# Reading an antibody interface on ribosomal protein uL24, one change at a time

The target is bacterial uL24, a protein of the large ribosomal subunit; the chain shown may be only one domain of it. The binder is an antibody Fv, a heavy-chain and a light-chain variable domain. Every structure and every verdict on binding here is computed by a model that scores predicted interfaces; nothing is measured. Residues are numbered sequentially along each chain shown.

Target sequence: MRTMKIKTGDRVEVLAGKDRGKSGKVIQTFPPERRVVVEGLGRLTRHLRARGNQKGQLVTFWRPVDVSNVALLCPKCGKKTRVGAKTLDTGKRVRVCKKCHETI

Starting design: VH: EVKLVESGGGLVQPGGSLKLSCATSGFTFSSSMMYWVRQNSEKRLEWVAFIKYDGSRKFYADIVKGRFTISRDNAKNTLYLQMSRLKSEDTAMYYCTREPTVRIGDVLIPLGLIDWGQGTLVTVSA VL: DIQMTQTTSSLSASLGDRVTISCRASQDVGYQLNWYQQKPDGTVKLLIFYVSALQSGVPSRFSGSGSGTDYSLTISNLEQEDIATYFCQQGLRFPLTFGGGTKLEIL

Co-folded model of the target and the binder:
Amino acid sequence: MRTMKIKTGDRVEVLAGKDRGKSGKVIQTFPPERRVVVEGLGRLTRHLRARGNQKGQLVTFWRPVDVSNVALLCPKCGKKTRVGAKTLDTGKRVRVCKKCHETI
Amino acid sequence: EVKLVESGGGLVQPGGSLKLSCATSGFTFSSSMMYWVRQNSEKRLEWVAFIKYDGSRKFYADIVKGRFTISRDNAKNTLYLQMSRLKSEDTAMYYCTREPTVRIGDVLIPLGLIDWGQGTLVTVSA
Amino acid sequence: DIQMTQTTSSLSASLGDRVTISCRASQDVGYQLNWYQQKPDGTVKLLIFYVSALQSGVPSRFSGSGSGTDYSLTISNLEQEDIATYFCQQGLRFPLTFGGGTKLEIL
Repeated sequence: MRTMKIKTGDRVEVLAGKDRGKSGKVIQTFPPERRVVVEGLGRLTRHLRARGNQKGQLVTFWRPVDVSNVALLCPKCGKKTRVGAKTLDTGKRVRVCKKCHETI
Repeated sequence: EVKLVESGGGLVQPGGSLKLSCATSGFTFSSSMMYWVRQNSEKRLEWVAFIKYDGSRKFYADIVKGRFTISRDNAKNTLYLQMSRLKSEDTAMYYCTREPTVRIGDVLIPLGLIDWGQGTLVTVSA
Repeated sequence: DIQMTQTTSSLSASLGDRVTISCRASQDVGYQLNWYQQKPDGTVKLLIFYVSALQSGVPSRFSGSGSGTDYSLTISNLEQEDIATYFCQQGLRFPLTFGGGTKLEIL
């Protein structure tokens, strides 16, 4: 299973769609599906069907977006970057910015 | 009609064990996300555990990790909570709850804890 | 962890009043904010899910609003059956967390 490198708390910029160029904090992740939810972005309204005597309702969600459509905003250099990884001498894996090469 | 009926609570000494059951009917259990939520004497609600509809994923509150095990038997439509090394702070009313989802693309989005049982009381005291 | 805060632990109001119960999250919970009613006998019911969507069988005098970190439950035209404790809850991520509850009493 491929590890998703974007984590909750990261700041990201959206790369495609109507929110392209906007940025925000990742507030939720779905690693198996490779989806993330970005704070304030990806609004989706869905009609839930009627049940029994209750009429159907419109419900608004934050649409999970494909992780390939976001780029990390590096907290060290501030640039849009791809996320690399390295293994420390302790065996711990850490993320690295592919533009400034600092640990994230 | 949806029914969730918890059982297996009781009085137990610190360090003891209990196994809670939740018998369910009136919905498709094998496609439902299931939870245990507890309420202490101060009336605070606290999530305890989650199990995915197929049992493939489980999550626990930090304060019960290593001591509690959530499980399900989809053939019997029953949810379980095995509790071990019980402490006085585990004293609470334990609720079995169900959360429906909606599929958006390939992601299942939870819609809230729609169904609650009546609870089963666990008292841990010397 | 996302902390949910209901600063008002109890409220008193008269029949027919409009009451508002507040809930604050320590961070943006998106639209994954739910409200539960616990009657004095201990029974718990989902009232509102995703901020403002009414669960089946919930009277229209209940409404929910808010976004980001600040959310409200409003009960208009208060009735005797509304005596209960009301809890907000975020469903955005584990651990799922609840507010401390607001007990509503009717004078």

The site is largely a strand surface. Target Phe30, Leu48, Val59 and Phe61 give it a greasy character, Gln28 adds a polar spot, and Glu33, Arg35 and Glu39 bring charge. In the starting model, the third heavy-chain loop covers Phe30, Phe61 and the Glu33/Arg35 pair, while the light chain lies along Ile27, Gln28 and Val59. Each variant below is compared with the incumbent, the best design so far, which at first is the starting design.

## Light-chain L92Y

Which better describes the L92Y variant: a stronger predicted binder than the incumbent, or a weaker one?

A weaker one, by prediction, so the incumbent stays. Light-chain Leu92 rests against target Ile27 and Gln28, and its backbone hydrogen-bonds to Gln28. The model finds no reliable placement for Tyr92. Perhaps the larger ring is hard to fit where leucine sits.

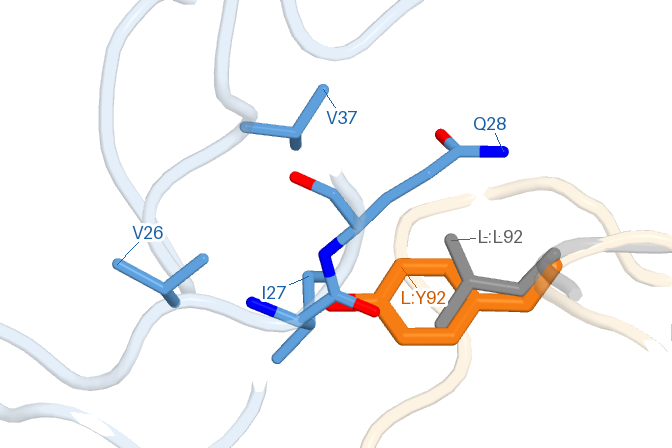
Light-chain L92Y laid onto the earlier design's pose, with the old side chain gray, the new one orange and target Val26, Ile27, Gln28 and Val37 blue. Here and below, any dashes link polar atoms that lie close in one sampled model; the text counts only contacts that most of the models share.

## Light-chain Q32H

Is predicted binding to the target diminished in the Q32H variant?

Yes, diminished, and the incumbent is kept. Light-chain Gln32 hydrogen-bonds to target Gln28, a pairing of two polar amide side chains. His32 has no dependable position in the model. Histidine is polar too, so the likelier problem is its ring, which may be a poor stand-in for a slim amide.

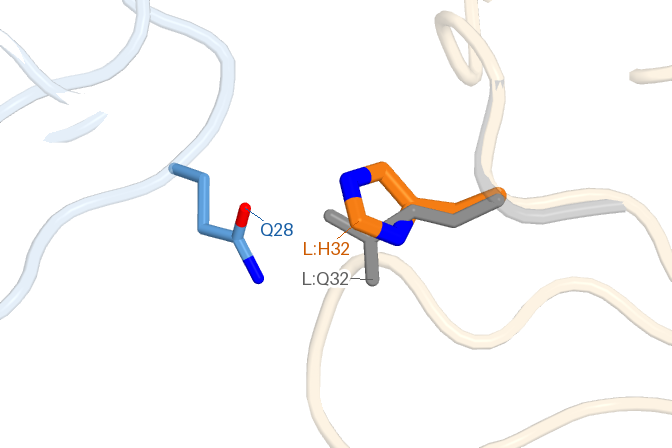
Light-chain Q32H laid onto the earlier design's pose, with target Gln28.

## Heavy-chain I109Y

How should the I109Y variant be ranked against the incumbent in predicted binding?

Above it, so I109Y is carried forward. Heavy-chain Ile109 touches only target Phe30. Tyr109 reaches Gln28, Phe30, Val37, Phe61 and Pro64, and its side chain hydrogen-bonds to the backbone of Trp62. A broad aromatic ring with a polar hydroxyl plausibly suits this mixed surface. The whole pose also shifts: light-chain Asp28 leaves the like-charged Glu39 for Thr8 and Gly9, Tyr31 gains Ile27, and heavy-chain Asp106 no longer lies against Glu33. The gain therefore may not belong to the new side chain's contacts alone.

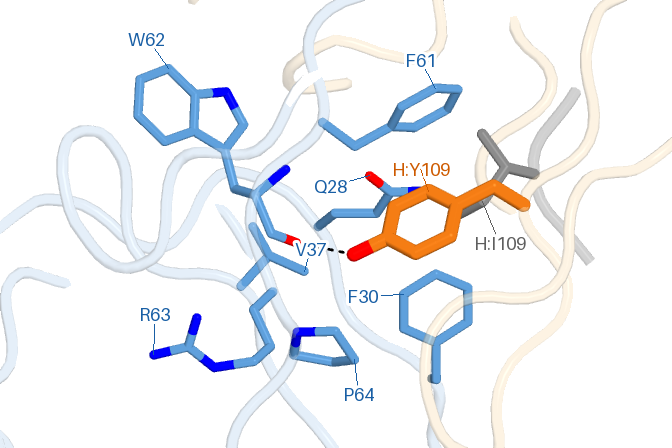
Heavy-chain I109Y, with target Gln28, Phe30, Val37, Phe61, Trp62, Arg63 and Pro64.

## Heavy-chain I104W

Should I104W go into the affinity-maturation round?

No; it is predicted to undermine binding severely, and the incumbent stands. Heavy-chain Ile104 nestles against target Leu44 and Phe61. Trp104 is also hydrophobic, yet the model cannot place it with confidence. Its much greater bulk is the probable obstacle.

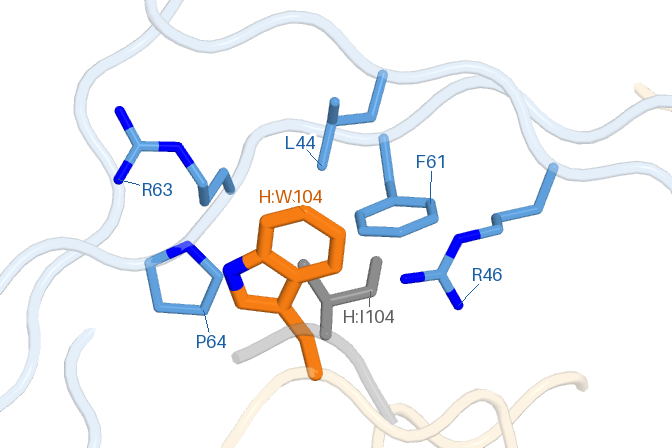
Heavy-chain I104W, with target Leu44, Arg46, Phe61, Arg63 and Pro64.

## Light-chain Y31P

Which better describes the Y31P variant: a stronger predicted binder than the incumbent, or a weaker one?

A much weaker one, by prediction, so the change is dropped. Light-chain Tyr31 pairs backbone to backbone with target Ile27, lies against that same residue and hydrogen-bonds to Glu39. Pro31 gets no trustworthy pose. Proline has neither the aromatic ring nor the hydroxyl, which probably costs the side-chain contacts.

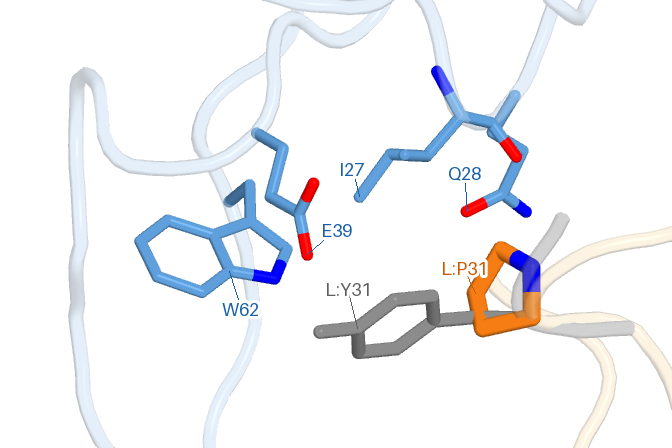
Light-chain Y31P laid onto the earlier design's pose, with target Ile27, Gln28, Glu39 and Trp62.

## Heavy-chain Y109R

Is predicted binding to the target diminished in the Y109R variant?

Yes, greatly diminished, and Tyr109 remains in the incumbent. That tyrosine touches target Gln28, Phe30, Val37, Phe61 and Pro64, and bonds to the backbone of Trp62. Arg109 finds no settled position. A positive charge is likely a poor match for such largely nonpolar surroundings.

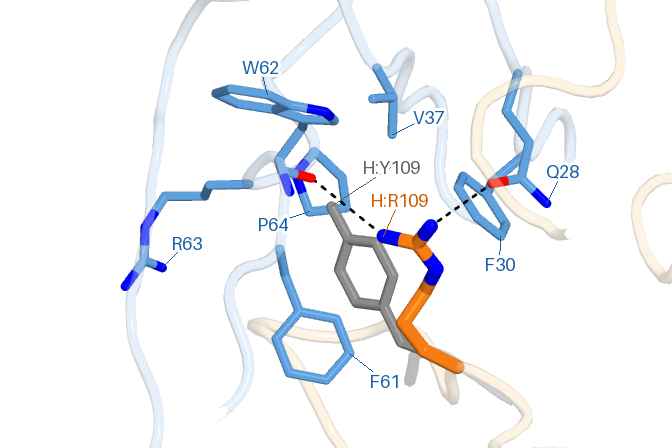
Heavy-chain Y109R, with target Gln28, Phe30, Val37, Phe61, Trp62, Arg63 and Pro64.

## Light-chain D28Q

How should the D28Q variant be ranked against the incumbent in predicted binding?

Below it, so Asp28 is retained. Light-chain Asp28 forms a salt bridge with target Lys25 and sits against Thr8 and Gly9. Gln28 merely grazes Thr8 and Lys25. Being neutral, glutamine cannot form the salt bridge, which may explain the drop. Phe49 gains Leu48 and Leu92 gains target Gln28, but heavy-chain Tyr109 loses target Gln28.

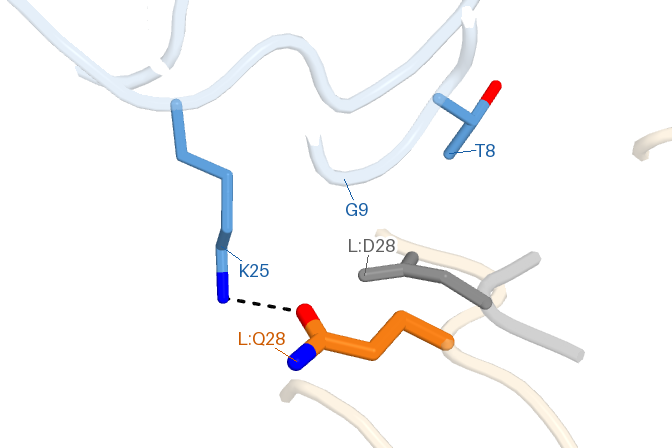
Light-chain D28Q, with target Thr8, Gly9 and Lys25.

## Heavy-chain I104D

Should I104D go into the affinity-maturation round?

No; the prediction is a severe loss of binding, and the incumbent is unchanged. Heavy-chain Ile104 again starts against target Leu44 and Phe61, and Asp104 has no convincing placement. A charged side chain is presumably unwelcome beside these two hydrophobic residues.

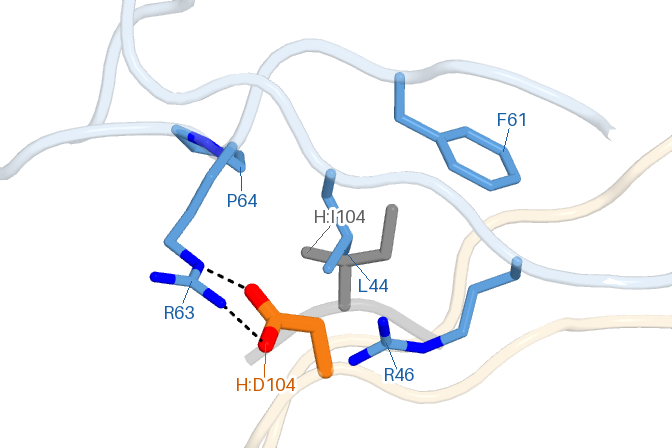
Heavy-chain I104D, with target Leu44, Arg46, Phe61, Arg63 and Pro64.

## Heavy-chain V107E

Which better describes the V107E variant: a stronger predicted binder than the incumbent, or a weaker one?

A far weaker one, by prediction; Val107 stays. This heavy-chain valine contacts target Phe30, Glu33, Arg35 and Pro64. Glu107 could in principle attract Arg35, but the model offers no firm pose for it. The likely cost is a negative charge set near Glu33 and among nonpolar neighbors.

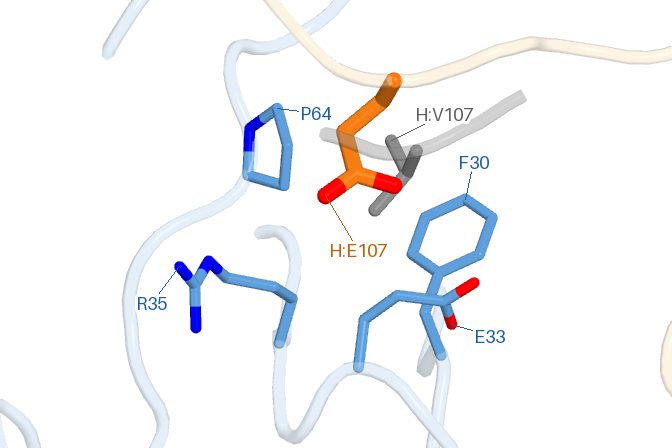
Heavy-chain V107E laid onto the earlier design's pose, with target Phe30, Glu33, Arg35 and Pro64.

## Light-chain D28A

Is predicted binding to the target diminished in the D28A variant?

Yes, diminished, and the incumbent keeps Asp28. Alanine gives up the salt bridge with target Lys25 and the contact with Gly9, leaving a light touch on Thr8. As with D28Q, the negative charge is gone, which fits the lower ranking of both. Phe49 again gains Leu48, while heavy-chain Tyr109 again loses Gln28.

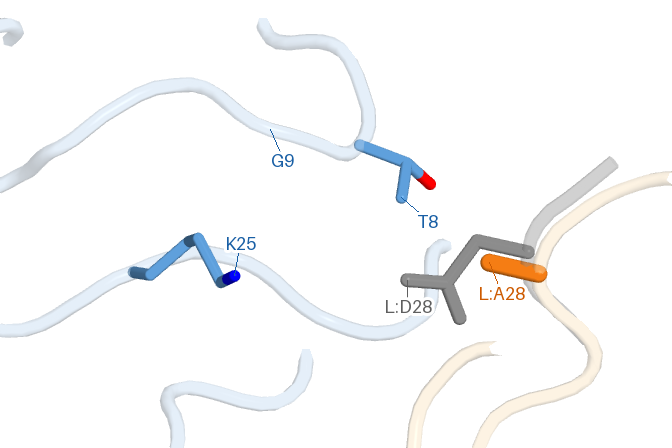
Light-chain D28A, with target Thr8, Gly9 and Lys25.

## Light-chain F49V

How should the F49V variant be ranked against the incumbent in predicted binding?

Below it, so the change is not adopted. Light-chain Phe49, a framework residue, lies against target Gln57 and Val59. Val49 keeps no lasting contact with the target. It is still hydrophobic, so its smaller size is the probable reason.

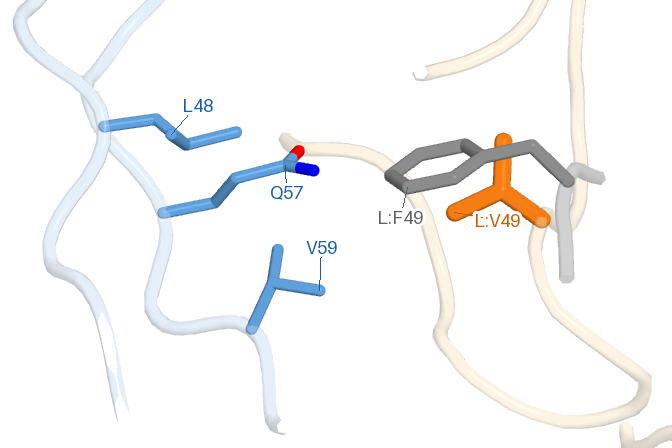
Light-chain F49V, with target Leu48, Gln57 and Val59.

## Light-chain G30R

Should G30R go into the affinity-maturation round?

No; it is predicted to undermine binding badly, and Gly30 stays. This light-chain glycine only skims target Thr8 and Ile27. Arg30 is not placed reliably. A long side chain where there was none may simply lack room.

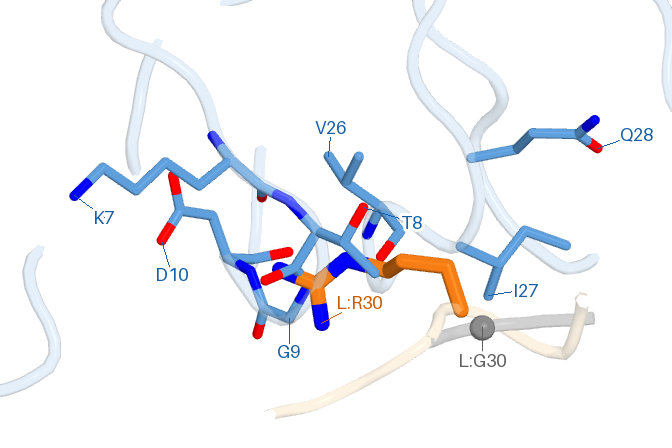
Light-chain G30R laid onto the earlier design's pose, with target Lys7, Thr8, Gly9, Asp10, Val26, Ile27 and Gln28.

## Light-chain Q32Y

Which better describes the Q32Y variant: a stronger predicted binder than the incumbent, or a weaker one?

A much weaker one, by prediction, and the incumbent holds. In its current pose, light-chain Gln32 lies against target Gln28. The model cannot settle Tyr32. As with histidine here, a ring seems a poor substitute for the slimmer glutamine.

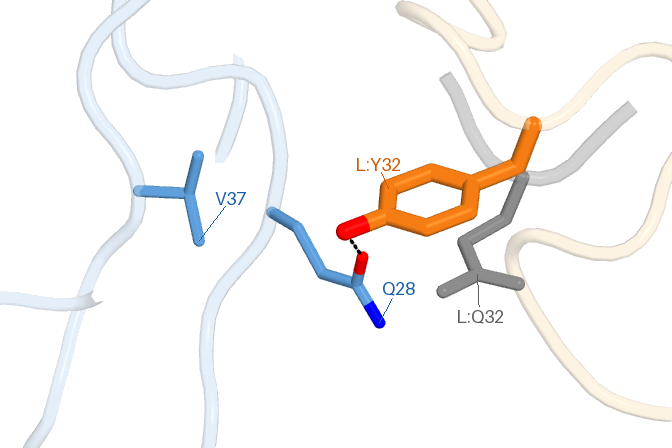
Light-chain Q32Y, with target Gln28 and Val37.

## Heavy-chain V107I

Is predicted binding to the target diminished in the V107I variant?

No; it is enhanced, and V107I joins the incumbent. Heavy-chain Ile107 meets the same four target residues as valine: Phe30, Glu33, Arg35 and Pro64. Its slightly larger hydrophobic side chain may fill the spot better, though the contacts do not show this. Elsewhere, heavy-chain Asp115 gains a salt bridge with Arg51.

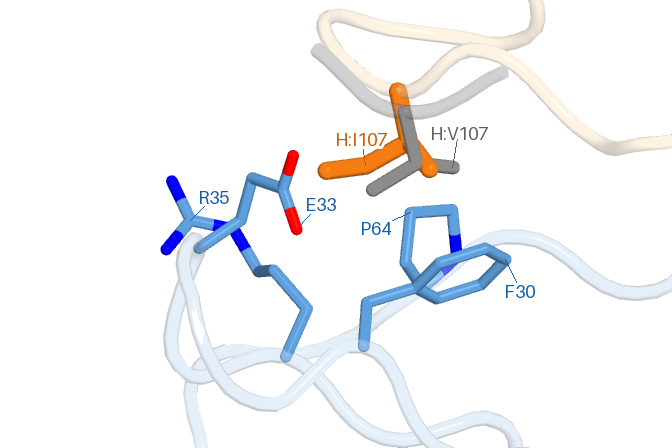
Heavy-chain V107I, with target Phe30, Glu33, Arg35 and Pro64.

## Heavy-chain P100W

How should the P100W variant be ranked against the incumbent in predicted binding?

Above it, so this change is kept too. Heavy-chain Pro100 has no stable target contact, whereas Trp100 covers Leu48 and Ala50. Its large hydrophobic surface plausibly helps. Nearby, Ile104 adds Arg46, and Ile114 gains Ala50 and a backbone hydrogen bond to Arg51; Tyr109 loses Gln28.

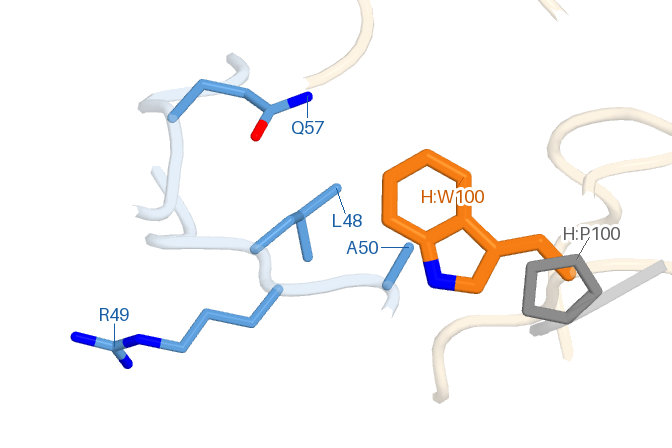
Heavy-chain P100W, with target Leu48, Arg49, Ala50 and Gln57.

## The final design

The overall best carries three heavy-chain changes, I109Y, V107I and P100W, and is predicted to bind far better than the starting design.

Final design: VH: EVKLVESGGGLVQPGGSLKLSCATSGFTFSSSMMYWVRQNSEKRLEWVAFIKYDGSRKFYADIVKGRFTISRDNAKNTLYLQMSRLKSEDTAMYYCTREWTVRIGDILYPLGLIDWGQGTLVTVSA VL: DIQMTQTTSSLSASLGDRVTISCRASQDVGYQLNWYQQKPDGTVKLLIFYVSALQSGVPSRFSGSGSGTDYSLTISNLEQEDIATYFCQQGLRFPLTFGGGTKLEIL

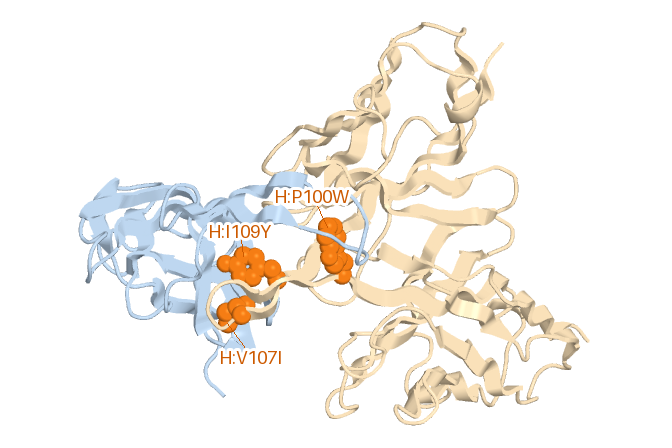
The whole final complex, with the target pale blue, the binder pale orange and the side chains that differ from the start shown as orange spheres.

## What this target wants from a binder

The predictions favor a third heavy-chain loop that is mostly hydrophobic and shaped to the site. Position 109 favors tyrosine over isoleucine, and arginine fares far worse. Position 107 favors isoleucine over valine, and glutamate is strongly disfavored. Position 104 favors isoleucine, with both bulky tryptophan and charged aspartate to be avoided. Position 100 favors tryptophan over proline, reaching Leu48 and Ala50. Heavy-chain Asp106, never varied, keeps a modelled salt bridge with Arg35.

On the light chain, the predictions favor what was already there. Asp28 suits Lys25, and neither neutral replacement matches it. Gln32 is preferred to either ring tried, Phe49 to smaller valine, Leu92 to tyrosine, Gly30 to arginine and Tyr31 to proline. The last four rest on one replacement each, and L92Y and Q32H were judged before the pose shifted, so those lessons are tentative.

In short, the predictions favor hydrophobic side chains of the right size against Phe30, Leu44, Leu48 and Phe61, and a negative charge facing Lys25 or Arg35. They disfavor charge placed on the greasy patches and bulk where the fit already looks close.